User: What is the target, and where does the nanobody sit on it?

Expert: It is the glycine cleavage system H protein. The modelled site is a helical patch with neighbouring loops and strands. Every structure and binding outcome here is a prediction, with no experimental measurement behind it.

User: The target sequence is: MPAVPTTEPHRHPVNRQRVPERRQFSLYPDDLRYTPEHEWVRTPGEAEGSVRVGITHFAQEQLGDIVYVQLPAVGDEITAGEVCGELESTKSVSELFAPVTGSVVARNDDLDAAPEQVNADPYGAGWMLEIVPADPVAVEQLLTAEDYRTQVEG

The starting nanobody is: QWQLVESGGGLVQAGGSLRLSCTASGLTFSIYAFAWYRQTAGNEREWVAFINSRGVTMYAKSVKGRFTISRDNAKNTVYLQMNSLKPEDTAVYYCATPNKGGGRFFPELYWGQGTPVTVSS

Folding the sequences together gives this model.
């Protein structure tokens, strides 16, 4: 995922508007951890013992319209920092990096038919994988929302 | 200096229970995740249980349903309640907390000194 600073907060770019904390600052939700490669991790995921993974609002904006998502299969072992999937957009192809080491326990098969959900709702319906981490402490060592925002906007 | 001190280990018969404590000092306890690890002779430390600052817990398969991790932010203490103990739970148990700002490839943890647990058959 290319690291390009965002210049556009969604919905409330105006200077005087009261910005609801969660809605506008949800470009970088505070309850997530982030990789430098623009993946997010939510603890917990929906599956027992899991964390949920997707790409950030910034990443989908840089990629443009997502047309194909290649994800690992349920049961696959993935290793932190290694490529585990692929995203294709109308503009480019990008790799999905495993944010932590663990076992894939769920994948969002809705993205086979509706990959545009990654653009429309990257932190919700655009989710990609659930992983049972080998050690969930690894998630706590990823970037906070503040550190990730600084990387993107600095 | 950050310091983690484990206590509560000892000798117990199989089927018994122990409660381990980990008291932390020198850090803002409430914002950090904590985990318990254990180590048997000749083996690497293995992750056992995890609790984050929001109270979300996770457990290794080998202990799920038998062990419960909890935290008391007012006492700067993390607990591991160990029930239905088995001889294979014999190990030195360590409390750890992630080092803020580490990378996902090179995680660093702050460790306690460990508390030994022996489960006799």
């Amino acid at each position: 995922m290319p690291a390009v600073p965002t210049t556009e907060p969604h919905r409330h770019p105006v200077n005087r508007q009261r910005v609801p904390e969660r809605r506008q600052f949800s470009l970088y939700p505070d309850d997530l951890r982030y990789t430098p490669e623009h993946e997010w991790v939510r603890t917990p995921g929906e599956a027992e013992g899991s964390v949920r993974v997707g790409i950030t609002h910034f990443a989908q904006e840089q990629l443009g319209d997502i047309v194909y998502v290649q994800l690992p299969a349920v049961g696959d072992e993935i290793t932190a920092g290694e490529v585990c999937g692929e995203l294709e957009s109308t503009k480019s192809v990008s790799e999905l990096f495993a944010p932590v080491t663990g076992s894939v326990v769920a994948r969002n098969d809705d993205l086979d038919a509706a990959p545009e959900q990654v653009n429309a709702d990257p932190y919700g319906a655009g989710w990609m994988l659930e992983i049972v981490p080998a050690d969930p402490v690894a998630v706590e060592q990823l970037l906070t929302a503040e550190d990730y925002r600084t990387q993107v906007e600095g | 200096q950050w310091q983690l001190v484990e206590s509560g280990g000892g000798l117990v018969q199989a089927g018994g229970s122990l409660r381990l404590s980990c008291t932390a000092s020198g850090l803002t306890f409430s914002i950090y995740a904590f985990a318990w690890y254990r180590q048997t002779a000749g083996n690497e430390r293995e992750w056992v249980a995890f609790i984050n600052s929001r109270g979300v817990t996770m457990y290794a398969k080998s202990v799920k349903g038998r062990f419960t991790i909890s935290r008391d932010n007012a006492k700067n203490t993390v607990y591991l309640q160990m029930n239905s103990l088995k001889p294979e739970d014999t190990a030195v148990y360590y409390c750890a907390t992630p080092n803020k700002g580490g990378g996902r490839f090179f995680p660093e943890l702050y460790w306690g000194q460990g508390t030994p647990v022996t489960v006799s058959s």

Numbering runs sequentially along each chain, and residues are the nanobody's unless marked as the target's. In CDR2, N52 grazes target T43 and E140, and R54 grazes target D31. Does N52→R/R54→K weaken binding?

Expert: Yes, predicted binding is far weaker. R52 gains a hydrogen bond to target T43 and a salt bridge to target E140, while K54 has no steady contact. Repulsion between R52 and nearby target R33 may outweigh those gains, though either mutation could be responsible.

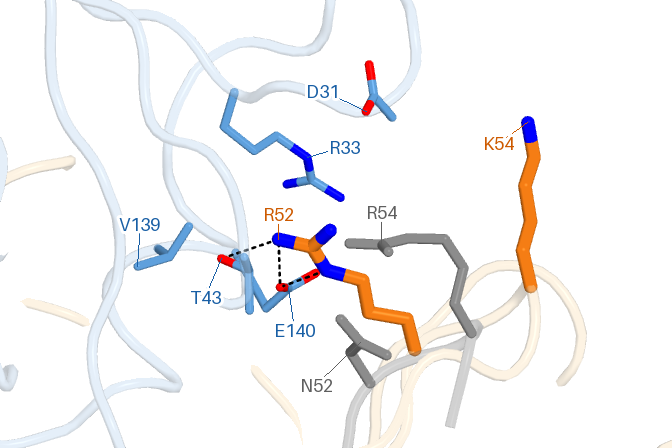
N52→R/R54→K near target D31, R33, T43 and E140, with old side chains gray, new ones orange and target residues blue. In every panel, a dashed line is a polar contact in that particular model; the text goes by what most predictions agree on, which may be fewer bonds.

User: G101 and F106 in CDR3 have no steady target contact. Is G101→S/F106→Q a better binder, a worse one, or equivalent?

Expert: A better binder, as modelled, and it becomes the working design. Neither new residue engages the target, so contacts don't explain the gain.

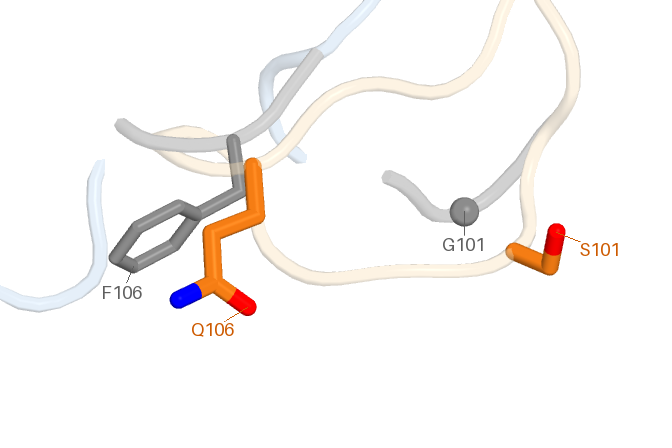
G101→S/F106→Q, with no target residue close enough to draw.

User: A35 in CDR1 brushes target V137. Which way does affinity move with A35→F?

Expert: Steeply downward in the prediction, and no reliable pose emerges. There is probably too little room for a phenyl ring.

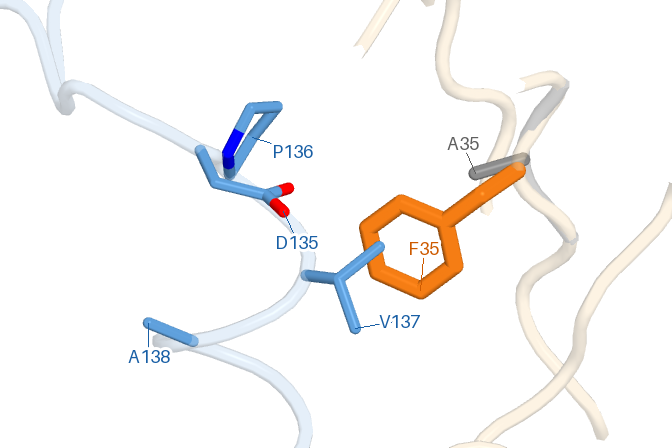
A35→F overlaid on the earlier pose, near target D135, P136 and V137.

User: I31 in CDR1 makes no lasting contact. Is binding better after I31→D, or not?

Expert: Predicted to be better, yes, and the mutation joins the working design. The aspartate makes no lasting contact either, leaving the reason unclear.

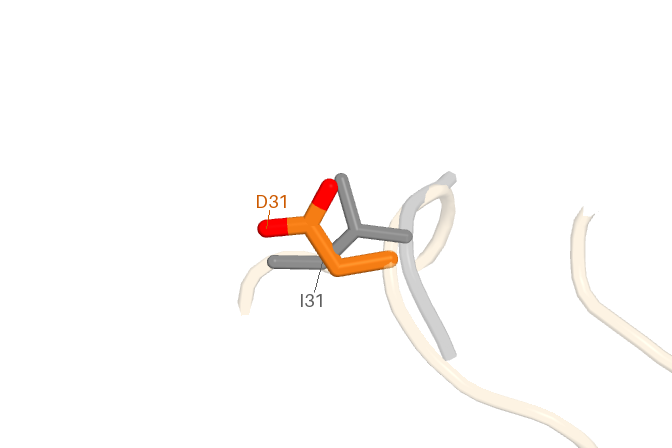
I31→D, with no target residue within drawing range.

User: V56 in CDR2 rests against target T43 and P44. R104 in CDR3 touches target T35 and L142 and forms a salt bridge with target E37. Would V56→W/R104→L tighten or loosen the grip?

Expert: It is expected to loosen it greatly. W56 adds target G49 to valine's contacts, and L104 adds target P36 but loses the salt bridge. The lost charge or the added bulk could be the cost.

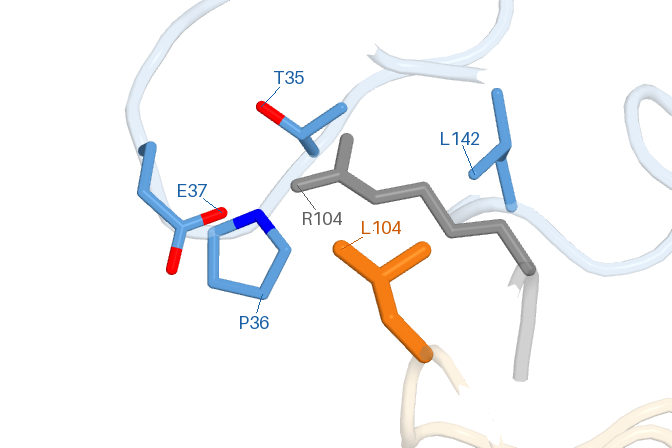
R104→L near target T35, P36, E37 and L142, with the old binder overlaid on the new pose.

User: R54 now hydrogen-bonds to the backbone of target T43, and M58, also in CDR2, lies against target P136. Does R54→Y/M58→K weaken binding?

Expert: Yes, severely in the model, with no dependable pose. Losing arginine's hydrogen bond could hurt, as could putting a charge against a nonpolar proline.

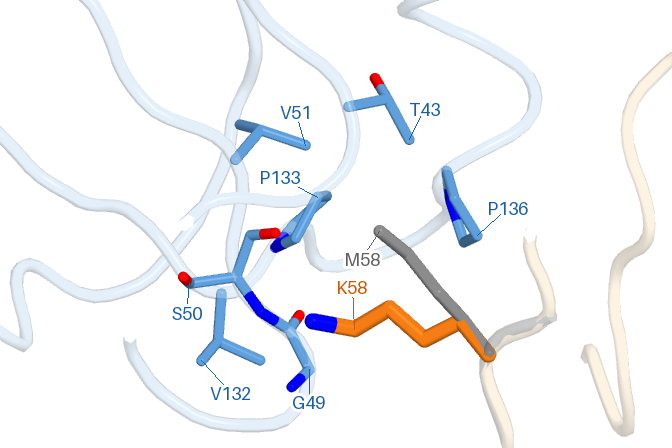
M58→K overlaid on the earlier pose, near target G49, V51 and P136.

User: A33 in CDR1 sits against target E140, and M58 against target P136. Evaluate A33→P/M58→K: better, worse or equivalent?

Expert: A much worse predicted binder, again without a trustworthy pose. Suspicion of K58 grows, but proline could also distort CDR1.

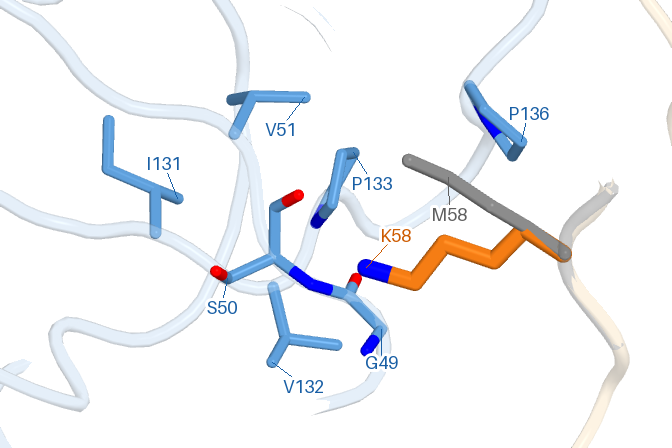
M58→K placed on the earlier pose, beside target G49, P133 and P136.

User: N52 skims target T43 and E140, and R54 bonds to the target's T43 backbone. Where does affinity go with N52→G/R54→K?

Expert: Computed affinity drops sharply. Neither replacement holds a contact, although M58 gains one with target G49. Glycine may loosen the loop, and lysine apparently cannot reproduce arginine's hydrogen bond.

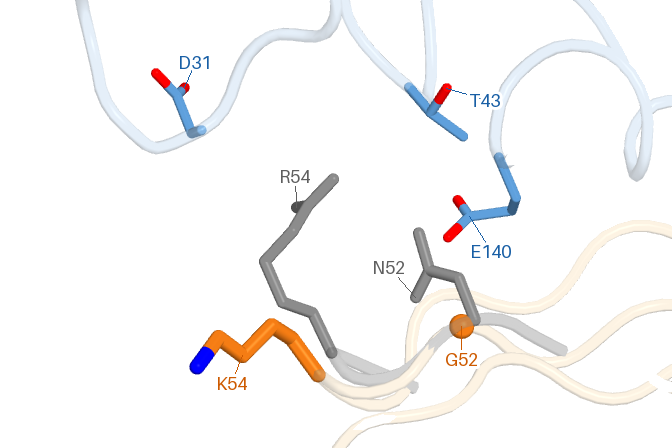
N52→G/R54→K near target D31, T43 and E140.

User: F50 in CDR2 covers target P136, V137 and E140. Is binding better after F50→N?

Expert: No, it is predicted to be far worse. N50 keeps only target V137, and framework Y37 shifts its packing from target D135 to target V137. A small amide probably cannot replace the ring's broad nonpolar surface against this helix.

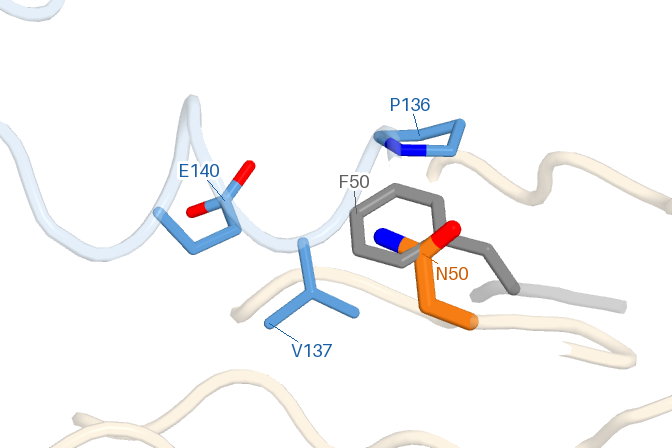
F50→N beside target P136, V137 and E140.

User: Take N52's light contacts with target T43 and E140 again, and R54's backbone bond. Would N52→G/R54→S tighten or loosen the grip?

Expert: The modelled grip loosens a great deal. Neither small residue steadily reaches the target. The original pair seems to matter, but these designs cannot separate its members.

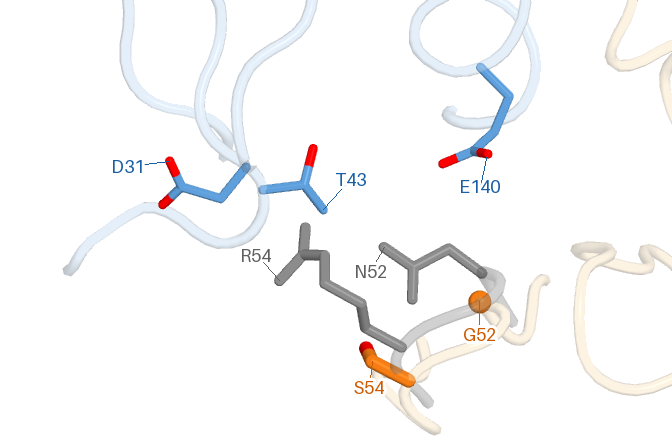
N52→G/R54→S near target D31, T43 and E140.

User: M58 contacts target P136, and F105 in CDR3 contacts target A80 and G81. Does M58→N/F105→W weaken binding?

Expert: Yes, by a wide predicted margin. The pose shifts, W105 meets target Q141, and N58 hydrogen-bonds to the backbone of target G49. That bond may be a poor trade for methionine's nonpolar packing.

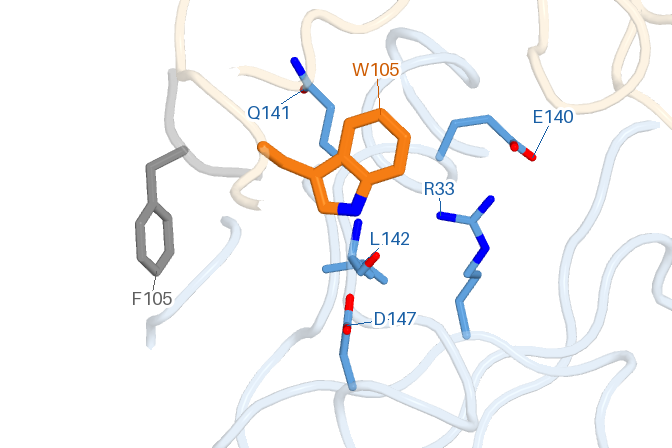
F105→W near target R33, Q141 and L142, with the old binder overlaid on the new pose.

User: F105 still lies on target A80 and G81, while Q106 has no steady partner. Is F105→W/Q106→Y better, worse or equivalent?

Expert: Better, by prediction, and it becomes the working design. In a shifted pose, W105 rests on target Q141, Y106 grazes the same residue, and M58 gains target G49. The aromatic pair may cover this part of the site better, though neither earns sole credit. Since W105 is tolerated here, M58→N likely drives the previous loss.

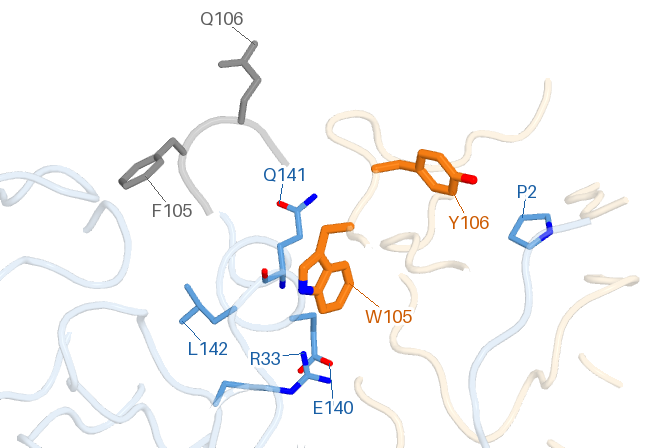
F105→W/Q106→Y near target E140, Q141 and L142, with the old binder overlaid on the new pose.

User: T28 in CDR1 has no stable contact, while F50 spans target P136, V137 and E140. Which way does affinity move with T28→R/F50→G?

Expert: Far downward as computed, with no convincing pose. Removing the ring is the likelier cause, given F50→N.

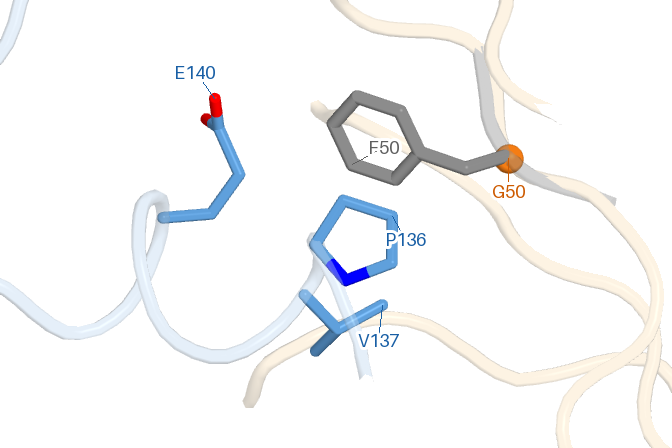
F50→G overlaid on the earlier pose, near target P136, V137 and E140.

User: P98 in CDR3 lightly touches target V137, E140 and Q141. Is binding better after P98→N, or not?

Expert: Not better. It is modelled as much worse. N98 brushes only target E140. Proline's rigidity may help shape CDR3, which would make it matter more than its light contacts suggest.

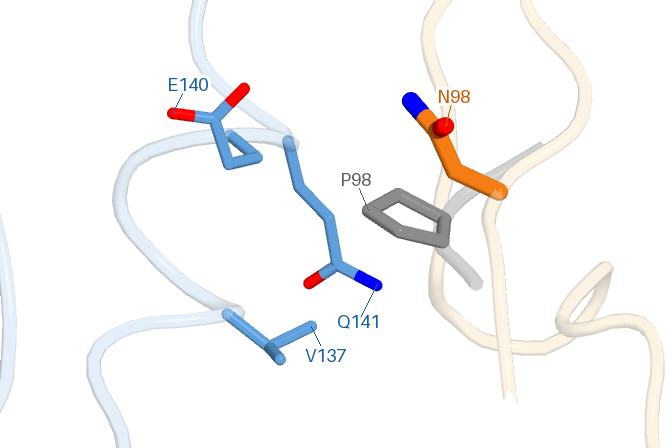
P98→N near target V137, E140 and Q141.

User: Alongside those P98 contacts, P107 grazes target Q141. Would P98→R/P107→T tighten or loosen the grip?

Expert: Loosen it drastically, the prediction says, and the pose is uncertain. Losing both prolines may relax CDR3, and arginine may crowd the interface.

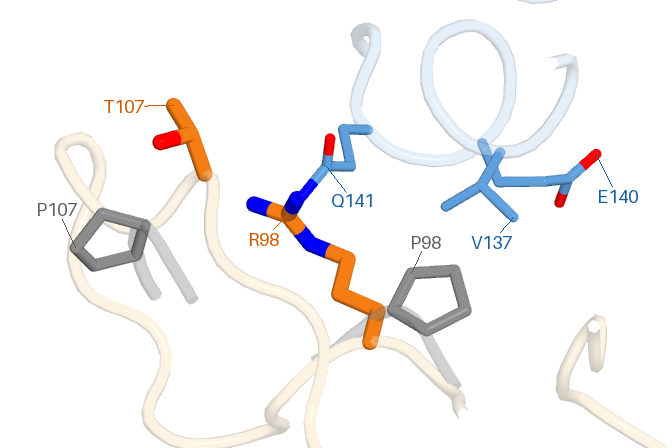
P98→R/P107→T overlaid on the earlier pose, near target V137, E140 and Q141.

User: F50 presses on target P136, V137 and E140, and Y106 skims target Q141. Does F50→N/Y106→R weaken binding?

Expert: Yes, predicted binding is much weaker. R106 still skims target Q141, but N50 retains only target V137. The pose shifts and, despite some new contacts, V56, K64 and W105 lose their packing against target P44, E48 and Q141, respectively. The missing F50 ring may be explanation enough.

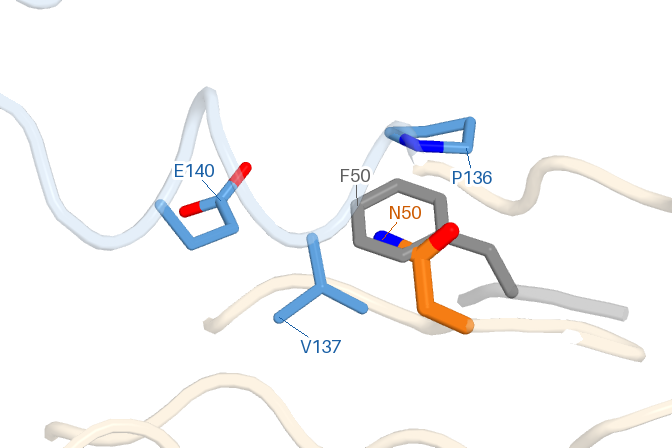
F50→N with target P136, V137 and E140.

User: A33 meets target E140, and S101 has no steady contact. Evaluate A33→Q/S101→E: better, worse or equivalent?

Expert: Far worse in the model, with no reliable pose. Glutamine, like proline, may not fit where alanine does, and an added negative charge may not suit this acidic site.

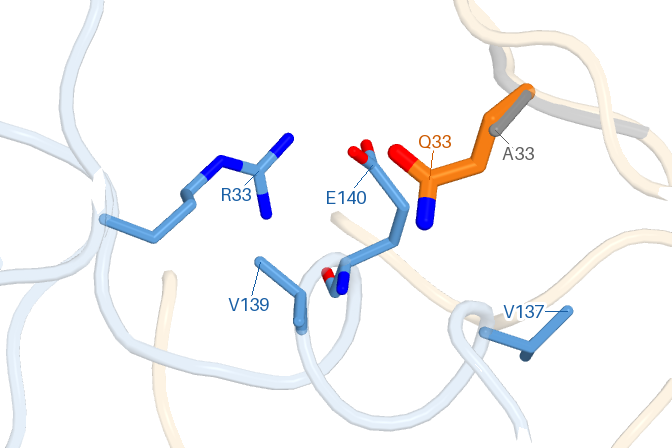
A33→Q overlaid on the earlier pose, near target R33, V137 and E140.

User: V56 nestles against target T43 and P44. Which direction does affinity take with V56→M?

Expert: Predicted affinity falls a long way. M56 keeps target P44 but loses target T43. Together with the design carrying W56, this suggests that a compact, branched side chain fits best.

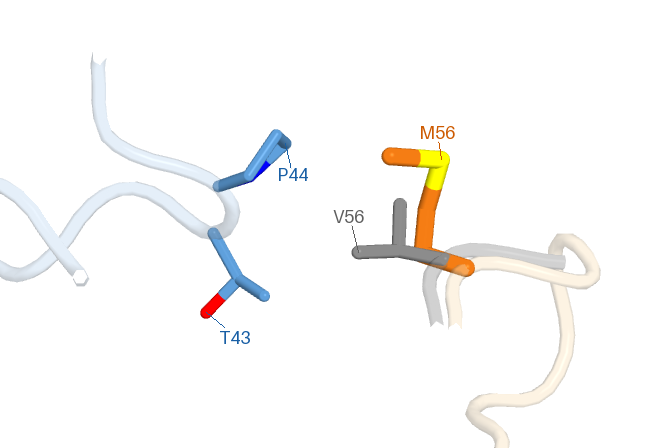
V56→M beside target T43 and P44.

User: Which design ranks highest overall?

Expert: The one carrying I31→D/G101→S/F105→W/F106→Y relative to the start. It is predicted to bind far better than the starting nanobody, and its interface is modelled with confidence.

Its sequence is: QWQLVESGGGLVQAGGSLRLSCTASGLTFSDYAFAWYRQTAGNEREWVAFINSRGVTMYAKSVKGRFTISRDNAKNTVYLQMNSLKPEDTAVYYCATPNKSGGRWYPELYWGQGTPVTVSS

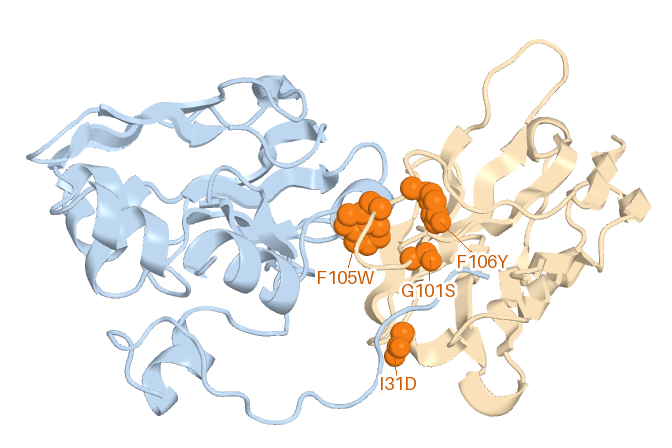
The final complex, with the target pale blue, the binder pale orange and side chains that differ from the start as orange spheres.

User: What does this target want from a binder?

Expert: The predictions favor nonpolar cover for target P136 and V137, centred on aromatic F50 and supported by W47, M58 and L109. Around that core, compact V56 fits target T43 and P44, Y37 hydrogen-bonds to target D135, and K64 forms a salt bridge with target E48. The roles of Y37, W47, K64 and L109 rest on modelled contacts alone, since no design changes them.

They also favor small alanines at 33 and 35, proline at 98, the N52 and R54 pair, and W105 with Y106 beside target Q141. The nanobody's D31 helps without a steady contact, while the separate contribution of S101 is unknown. They argue against removing the ring at 50, enlarging 33, 35 or 56, putting a polar or charged residue at 58, or replacing P98. Added contacts alone do not guarantee better predicted binding.